# Shaping a Nanobody Interface on a Nucleotidyltransferase Domain

The target was a nucleotidyltransferase domain-containing protein from a Nitrospirota bacterium, possibly one domain of a longer chain. The site was a helical surface where hydrophobic side chains lay among charged ones, and the binder was a 112-residue nanobody. All structures and effects on binding were computed with a model, not measured.

Target sequence: MYDKILSMKERILKVFEDFPEVLFAYLFGSVSEGISGPLSDLDIAIYMKPYSGERYIKLHTALCRILRRSDIDLLVLNRTRNLILIEEIFRKGQLIYDKEPGFRIEYEVKMIHRAIDFRTQRKAVMGI

Starting nanobody: EVQLVESGGGLVQAGGSLRLSCVASGITFSDSLQAWYRQPPGNERDWVATIKDDNIQYADSVKGRFTVSRDNAKNTLYLQMNSLEPEDTATYYCWDLRGDIWGQGTLVTVSS

Residues are numbered sequentially along each chain, not by an antibody scheme. In the starting model, the nanobody's CDR2 lay against target I105 and V109. Its CDR3 reached target F90, R91, I112, I116 and R119, while framework aromatics touched target V109, H113 and I116.

Each candidate carried two nanobody mutations and was compared with the reference, the best design up to that point.

## The CDR2 and CDR3 contact patches

N55→S + L97→I gave a far poorer predicted binder than the starting design. In the reference, N55 of CDR2 rested on target I105, and L97 of CDR3 lay against target F90, R91 and I112. The candidate could not be placed reliably, so neither the shorter serine nor the β-branched isoleucine could be singled out.

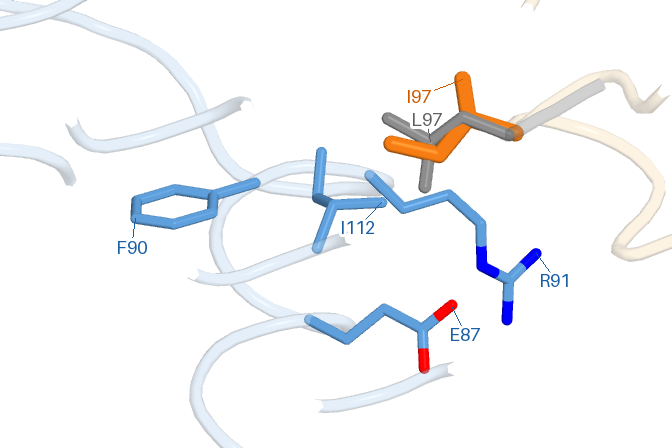
L97→I is shown near target E87, F90, R91 and I112, with the old side chain gray, the new one orange and target residues blue. Throughout, dashed lines are the polar contacts of just the one model drawn; the text counts only contacts that most of the models share.

K52→Y + L97→F strengthened the modelled interaction and became the reference. K52 in CDR2 had only grazed target R104 and E108, whereas tyrosine packed against I105, E108 and V109 and hydrogen-bonded to E108. F97 kept leucine's contacts and extended to target E87. Nearby, the binder's T50 traded packing on target V109 for a hydrogen bond to H113. Both rings plausibly covered more surface, though their contributions were not separated.

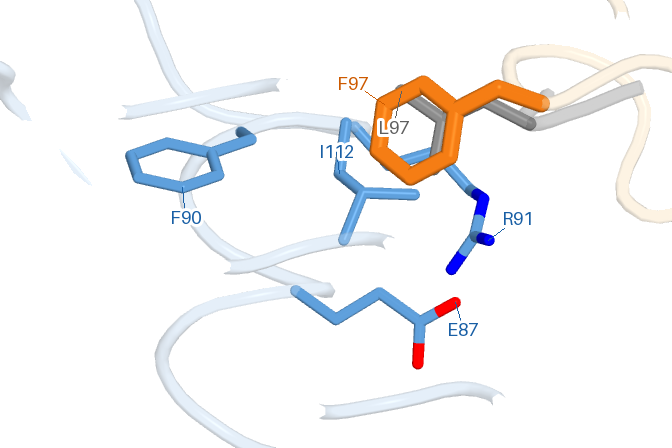
L97→F is shown beside target E87, F90, R91 and I112.

Y52→F + D100→E was expected to reduce affinity sharply. Phenylalanine lacked the hydroxyl suited to bonding with target E108. Glutamate lengthened a CDR3 side chain that had formed salt bridges with target R91 and R119 while sitting near the like-charged E87. Either change could have mattered, but no dependable complex emerged.

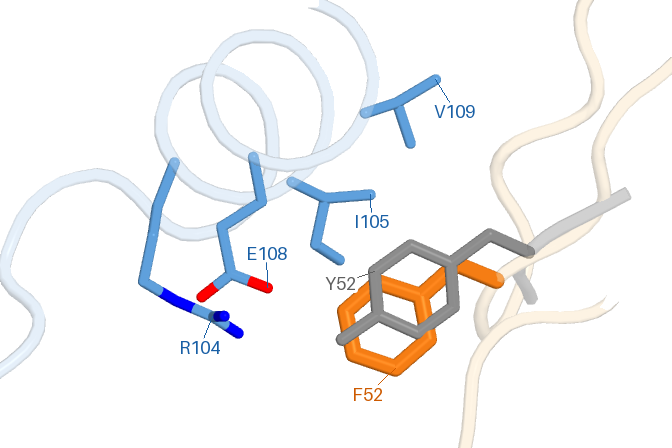
Y52→F is shown with target R104, I105, E108 and V109.

With T50→S + D100→G, the modelled interaction became much weaker, again without a credible binding arrangement. Serine removed a methyl group from the CDR2 residue touching target H113, and glycine removed the side chain paired with target R91 and R119. Lost packing or a looser loop might have been responsible.

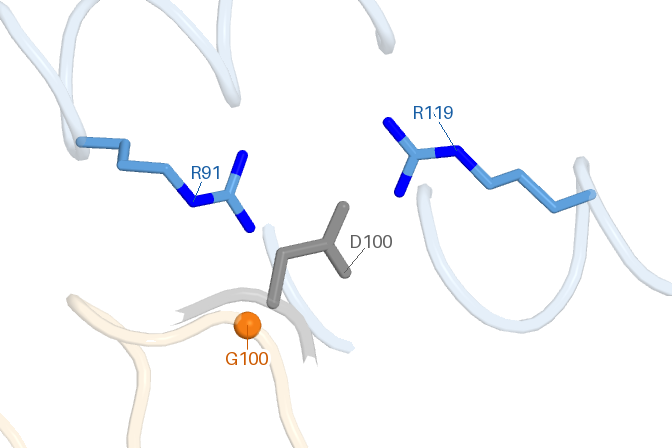
D100→G is shown near target R91 and R119.

T50→E + Y52→H made a poorer predicted binder. The hydrogen bonds to target H113 and E108 survived, but the smaller H52 no longer packed against E108. In the framework, Y37 lost target I116 and W47 lost H113. Preserving hydrogen bonds was apparently not enough when the surrounding fit loosened.

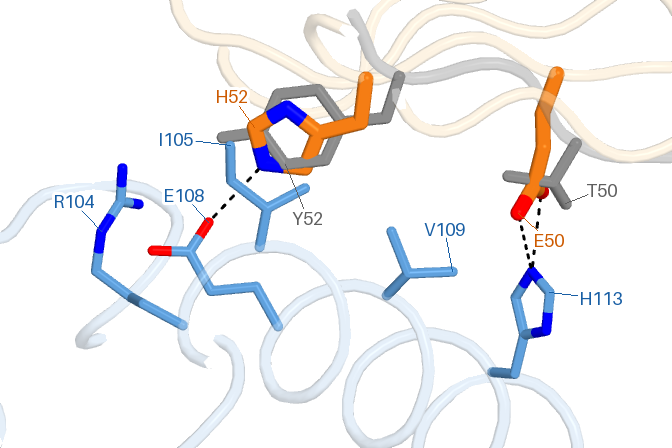
Y52→H and T50→E are shown with target R104, I105, E108, V109 and H113.

N55→K + R98→K weakened the modelled interaction. K55 only brushed target I105, where asparagine had packed. In CDR3, R98 had hydrogen-bonded to the backbone of target R91, which K98 scarcely reached. Although T50 regained target V109, both mutated positions had lost grip.

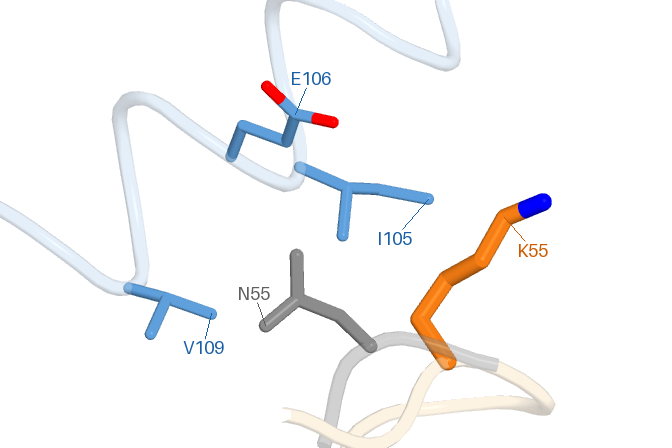
N55→K is shown near target I105, E106 and V109.

Expected affinity fell steeply with T50→Y + F97→H. A bulky ring replaced the compact threonine beside target H113, and a polar ring replaced the phenylalanine against target F90 and I112. Crowding and poorer hydrophobic matching were both plausible, but the placement was too uncertain to tell.

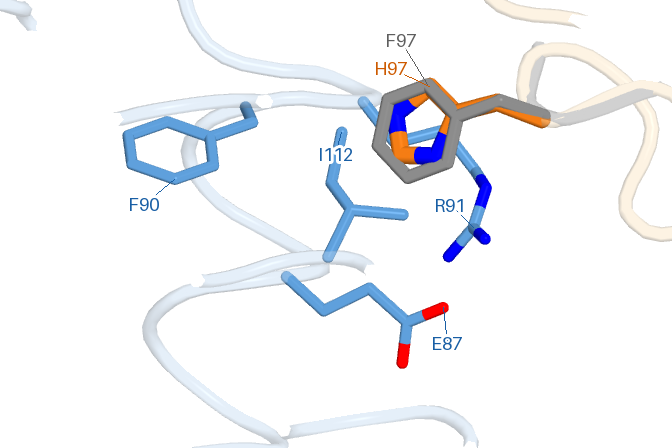
F97→H, overlaid on the reference pose, is shown with target E87, F90, R91 and I112.

L33→E + N55→S was also a far poorer predicted binder, with no trustworthy docking geometry. L33 in CDR1 had touched target V109, a nonpolar neighbor ill suited to a carboxylate. Serine again shortened the residue facing target I105, although it was never tested alone.

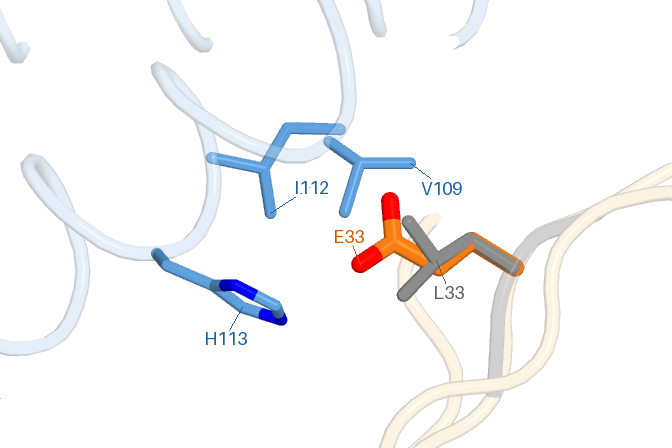
L33→E, overlaid on the reference pose, is shown with target V109, I112 and H113.

## CDR3 around target R91

R98→K + D100→L was expected to enhance affinity, and both mutations were carried forward. L100 gave up the salt bridges to target R91 and R119 but still packed on R91, and it removed the negative charge near target E87. The main chain of K98 now hydrogen-bonded to R91, while that of F97 ceased to do so. L33 also gained target I112. Relieved repulsion may have offset the lost ion pairs, but neither mutation could take sole credit.

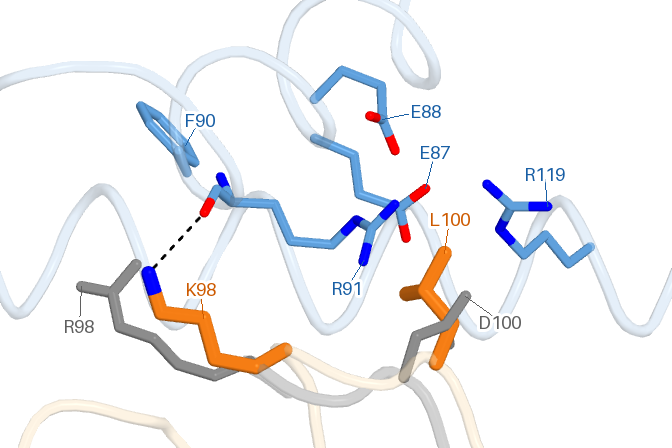
D100→L and R98→K are shown with target E87, E88, F90, R91 and R119.

D31→G + F97→N greatly weakened the modelled interaction. Position 31 in CDR1 had no steady target contact before or after. N97 retained target I112 but lost E87, F90 and R91. The small, polar amide was therefore the likelier cause, although glycine could have altered CDR1.

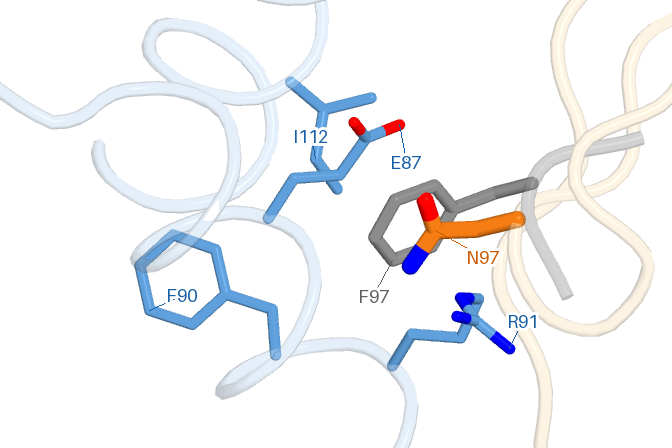
F97→N is shown beside target E87, F90, R91 and I112.

## Loop edges and framework contacts

S32→N + Q57→F produced a better predicted binder and became the reference. Position 32 in CDR1 made no lasting target contact in either form. Q57 in CDR2 had only skimmed target V109 and H113, whereas F57 packed against I105, E106 and V109. Y37 gained packing and a hydrogen bond with target H113, while L33 lost its hold on V109. A ring covering hydrophobic helix surface was the most direct interpretation.

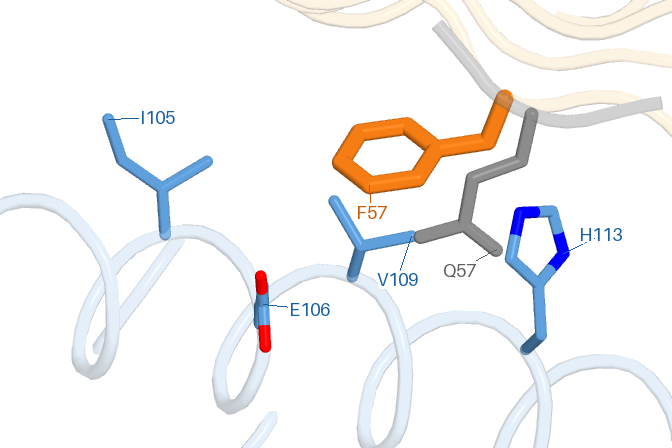
Q57→F is shown with target I105, E106, V109 and H113.

I56→L + L100→D left expected affinity essentially unchanged, and the reference stood. Position 56 in CDR2 had no steady contact either way. D100 restored the salt bridges to target R91 and R119 along with the like-charge approach to E87, and the main-chain bond to R91 moved from K98 back to F97. Attraction and repulsion may have roughly cancelled, which cautioned against crediting the earlier gain to leucine alone.

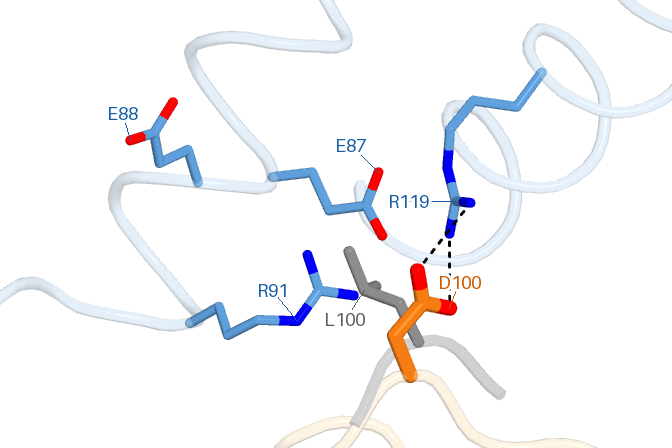
L100→D is shown near target E87, E88, R91 and R119.

The modelled interaction became far weaker with L33→Y + K98→N. Y33 packed on target V109 and I112, which leucine had only grazed, and N98 kept the main-chain bond to target R91. However, Y37 lost its packing and hydrogen bond with target H113. The larger ring might have disturbed that region, but the contacts did not explain so large a decline.

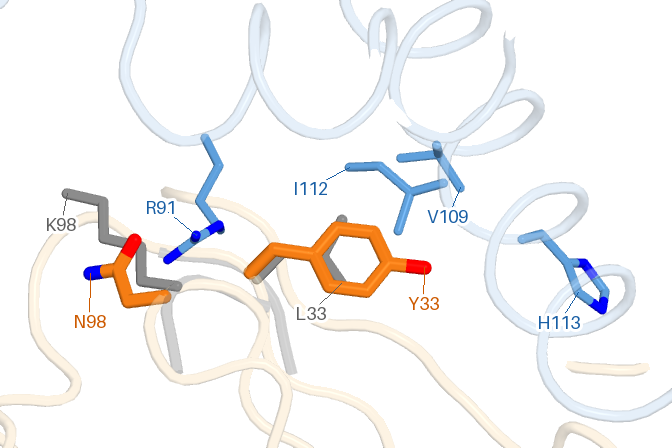
L33→Y and K98→N are shown with target R91, V109, I112 and H113.

F97→D + L100→I yielded a much poorer predicted binder that could not be positioned with confidence. Aspartate replaced a ring that had lain against hydrophobic target F90 and I112 and acidic E87, probably a poor setting for negative charge. Isoleucine also changed the branching of the side chain that had touched target R91.

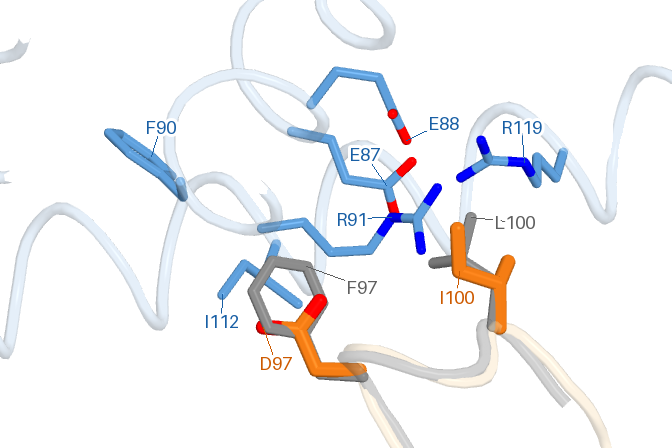
F97→D and L100→I, overlaid on the reference pose, are shown with target E87, E88, F90, R91, I112 and R119.

I56→L + G99→K made no appreciable difference to expected affinity and was not retained. Neither position, in CDR2 and CDR3 respectively, steadily touched the target before or after. A new hydrogen bond from W47 to target H113 brought no evident benefit.

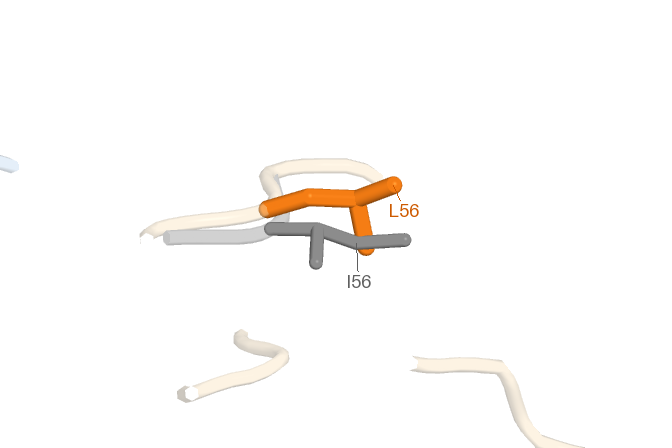
I56→L is shown, with no target residue close enough to be drawn.

F29→L + F97→L was a comparable predicted binder, leaving the reference in place. Position 29 in CDR1 remained outside the interface. L97 held target R91 and I112 but lost F90 and E87, the latter now touched by L100. Y37 released target H113, while W47 hydrogen-bonded to it. In this background, position 97 seemed to need hydrophobic bulk more than an aromatic ring.

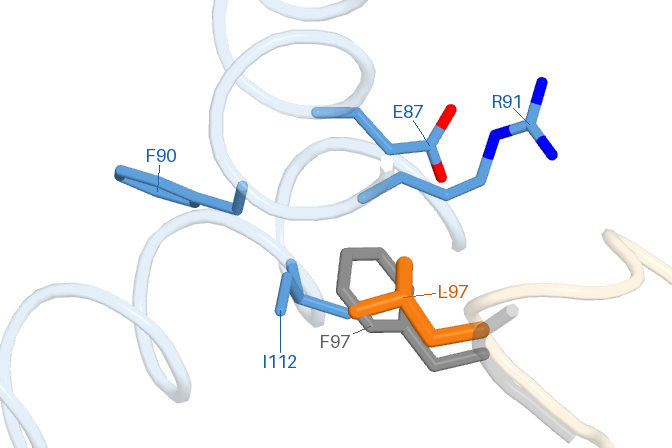
F97→L is shown beside target E87, F90, R91 and I112.

F57→Y + K98→N was expected to reduce affinity greatly, and the nanobody shifted on the target. Y57 kept target V109 but lost I105 and E106, and N98 no longer held R91. N55 also left target I105, and Y37 left H113. The added hydroxyl may have fitted poorly, but K98→N had appeared in another steep decline and was equally suspect.

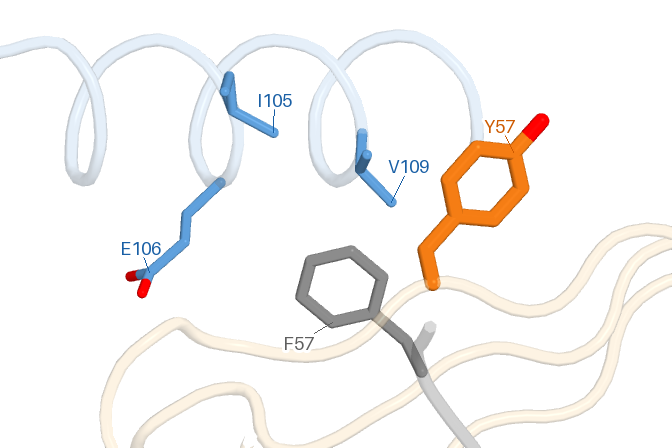
F57→Y is shown with target I105, E106 and V109.

## The assembled interface

The best design carried S32→N + K52→Y + Q57→F + L97→F + R98→K + D100→L. It was a far better predicted binder than the starting nanobody, and its interface was modelled with confidence.

Final nanobody: EVQLVESGGGLVQAGGSLRLSCVASGITFSDNLQAWYRQPPGNERDWVATIYDDNIFYADSVKGRFTVSRDNAKNTLYLQMNSLEPEDTATYYCWDFKGLIWGQGTLVTVSS

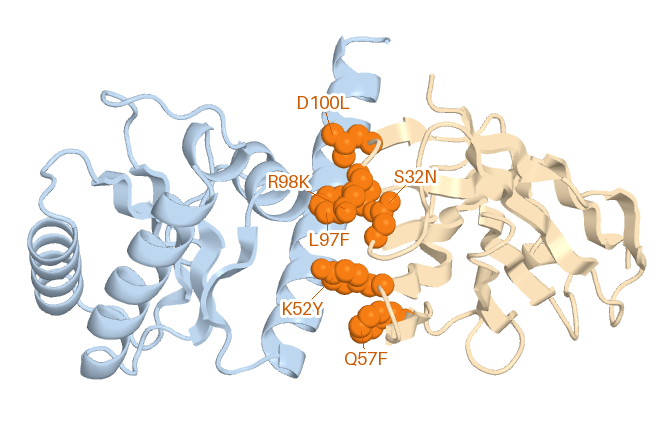
The final complex is shown with the target pale blue, the binder pale orange and the side chains that differ from the start as orange spheres.

The predictions favored broad packing along the target's helices, supported by well-placed hydrogen bonds. Over target I105 and V109, they favored CDR2 rings: Y52, which also bonded to target E108, and F57, with N55 retained alongside. Compact T50 and framework Y37 and W47 met target H113, while W95, W102 and Y37 covered target I116.

In CDR3, the predictions favored phenylalanine or leucine at position 97, against target R91 and I112. K98 supplied a main-chain bond to R91, and position 100 accepted leucine or aspartate about equally, so salt bridges appeared optional.

Because mutations came in pairs, the warnings were less certain. The predictions disfavored designs with polar or charged residues at binder position 97, asparagine at 98, glutamate or tyrosine at 33, or replacements for T50, Y52, N55 and F57.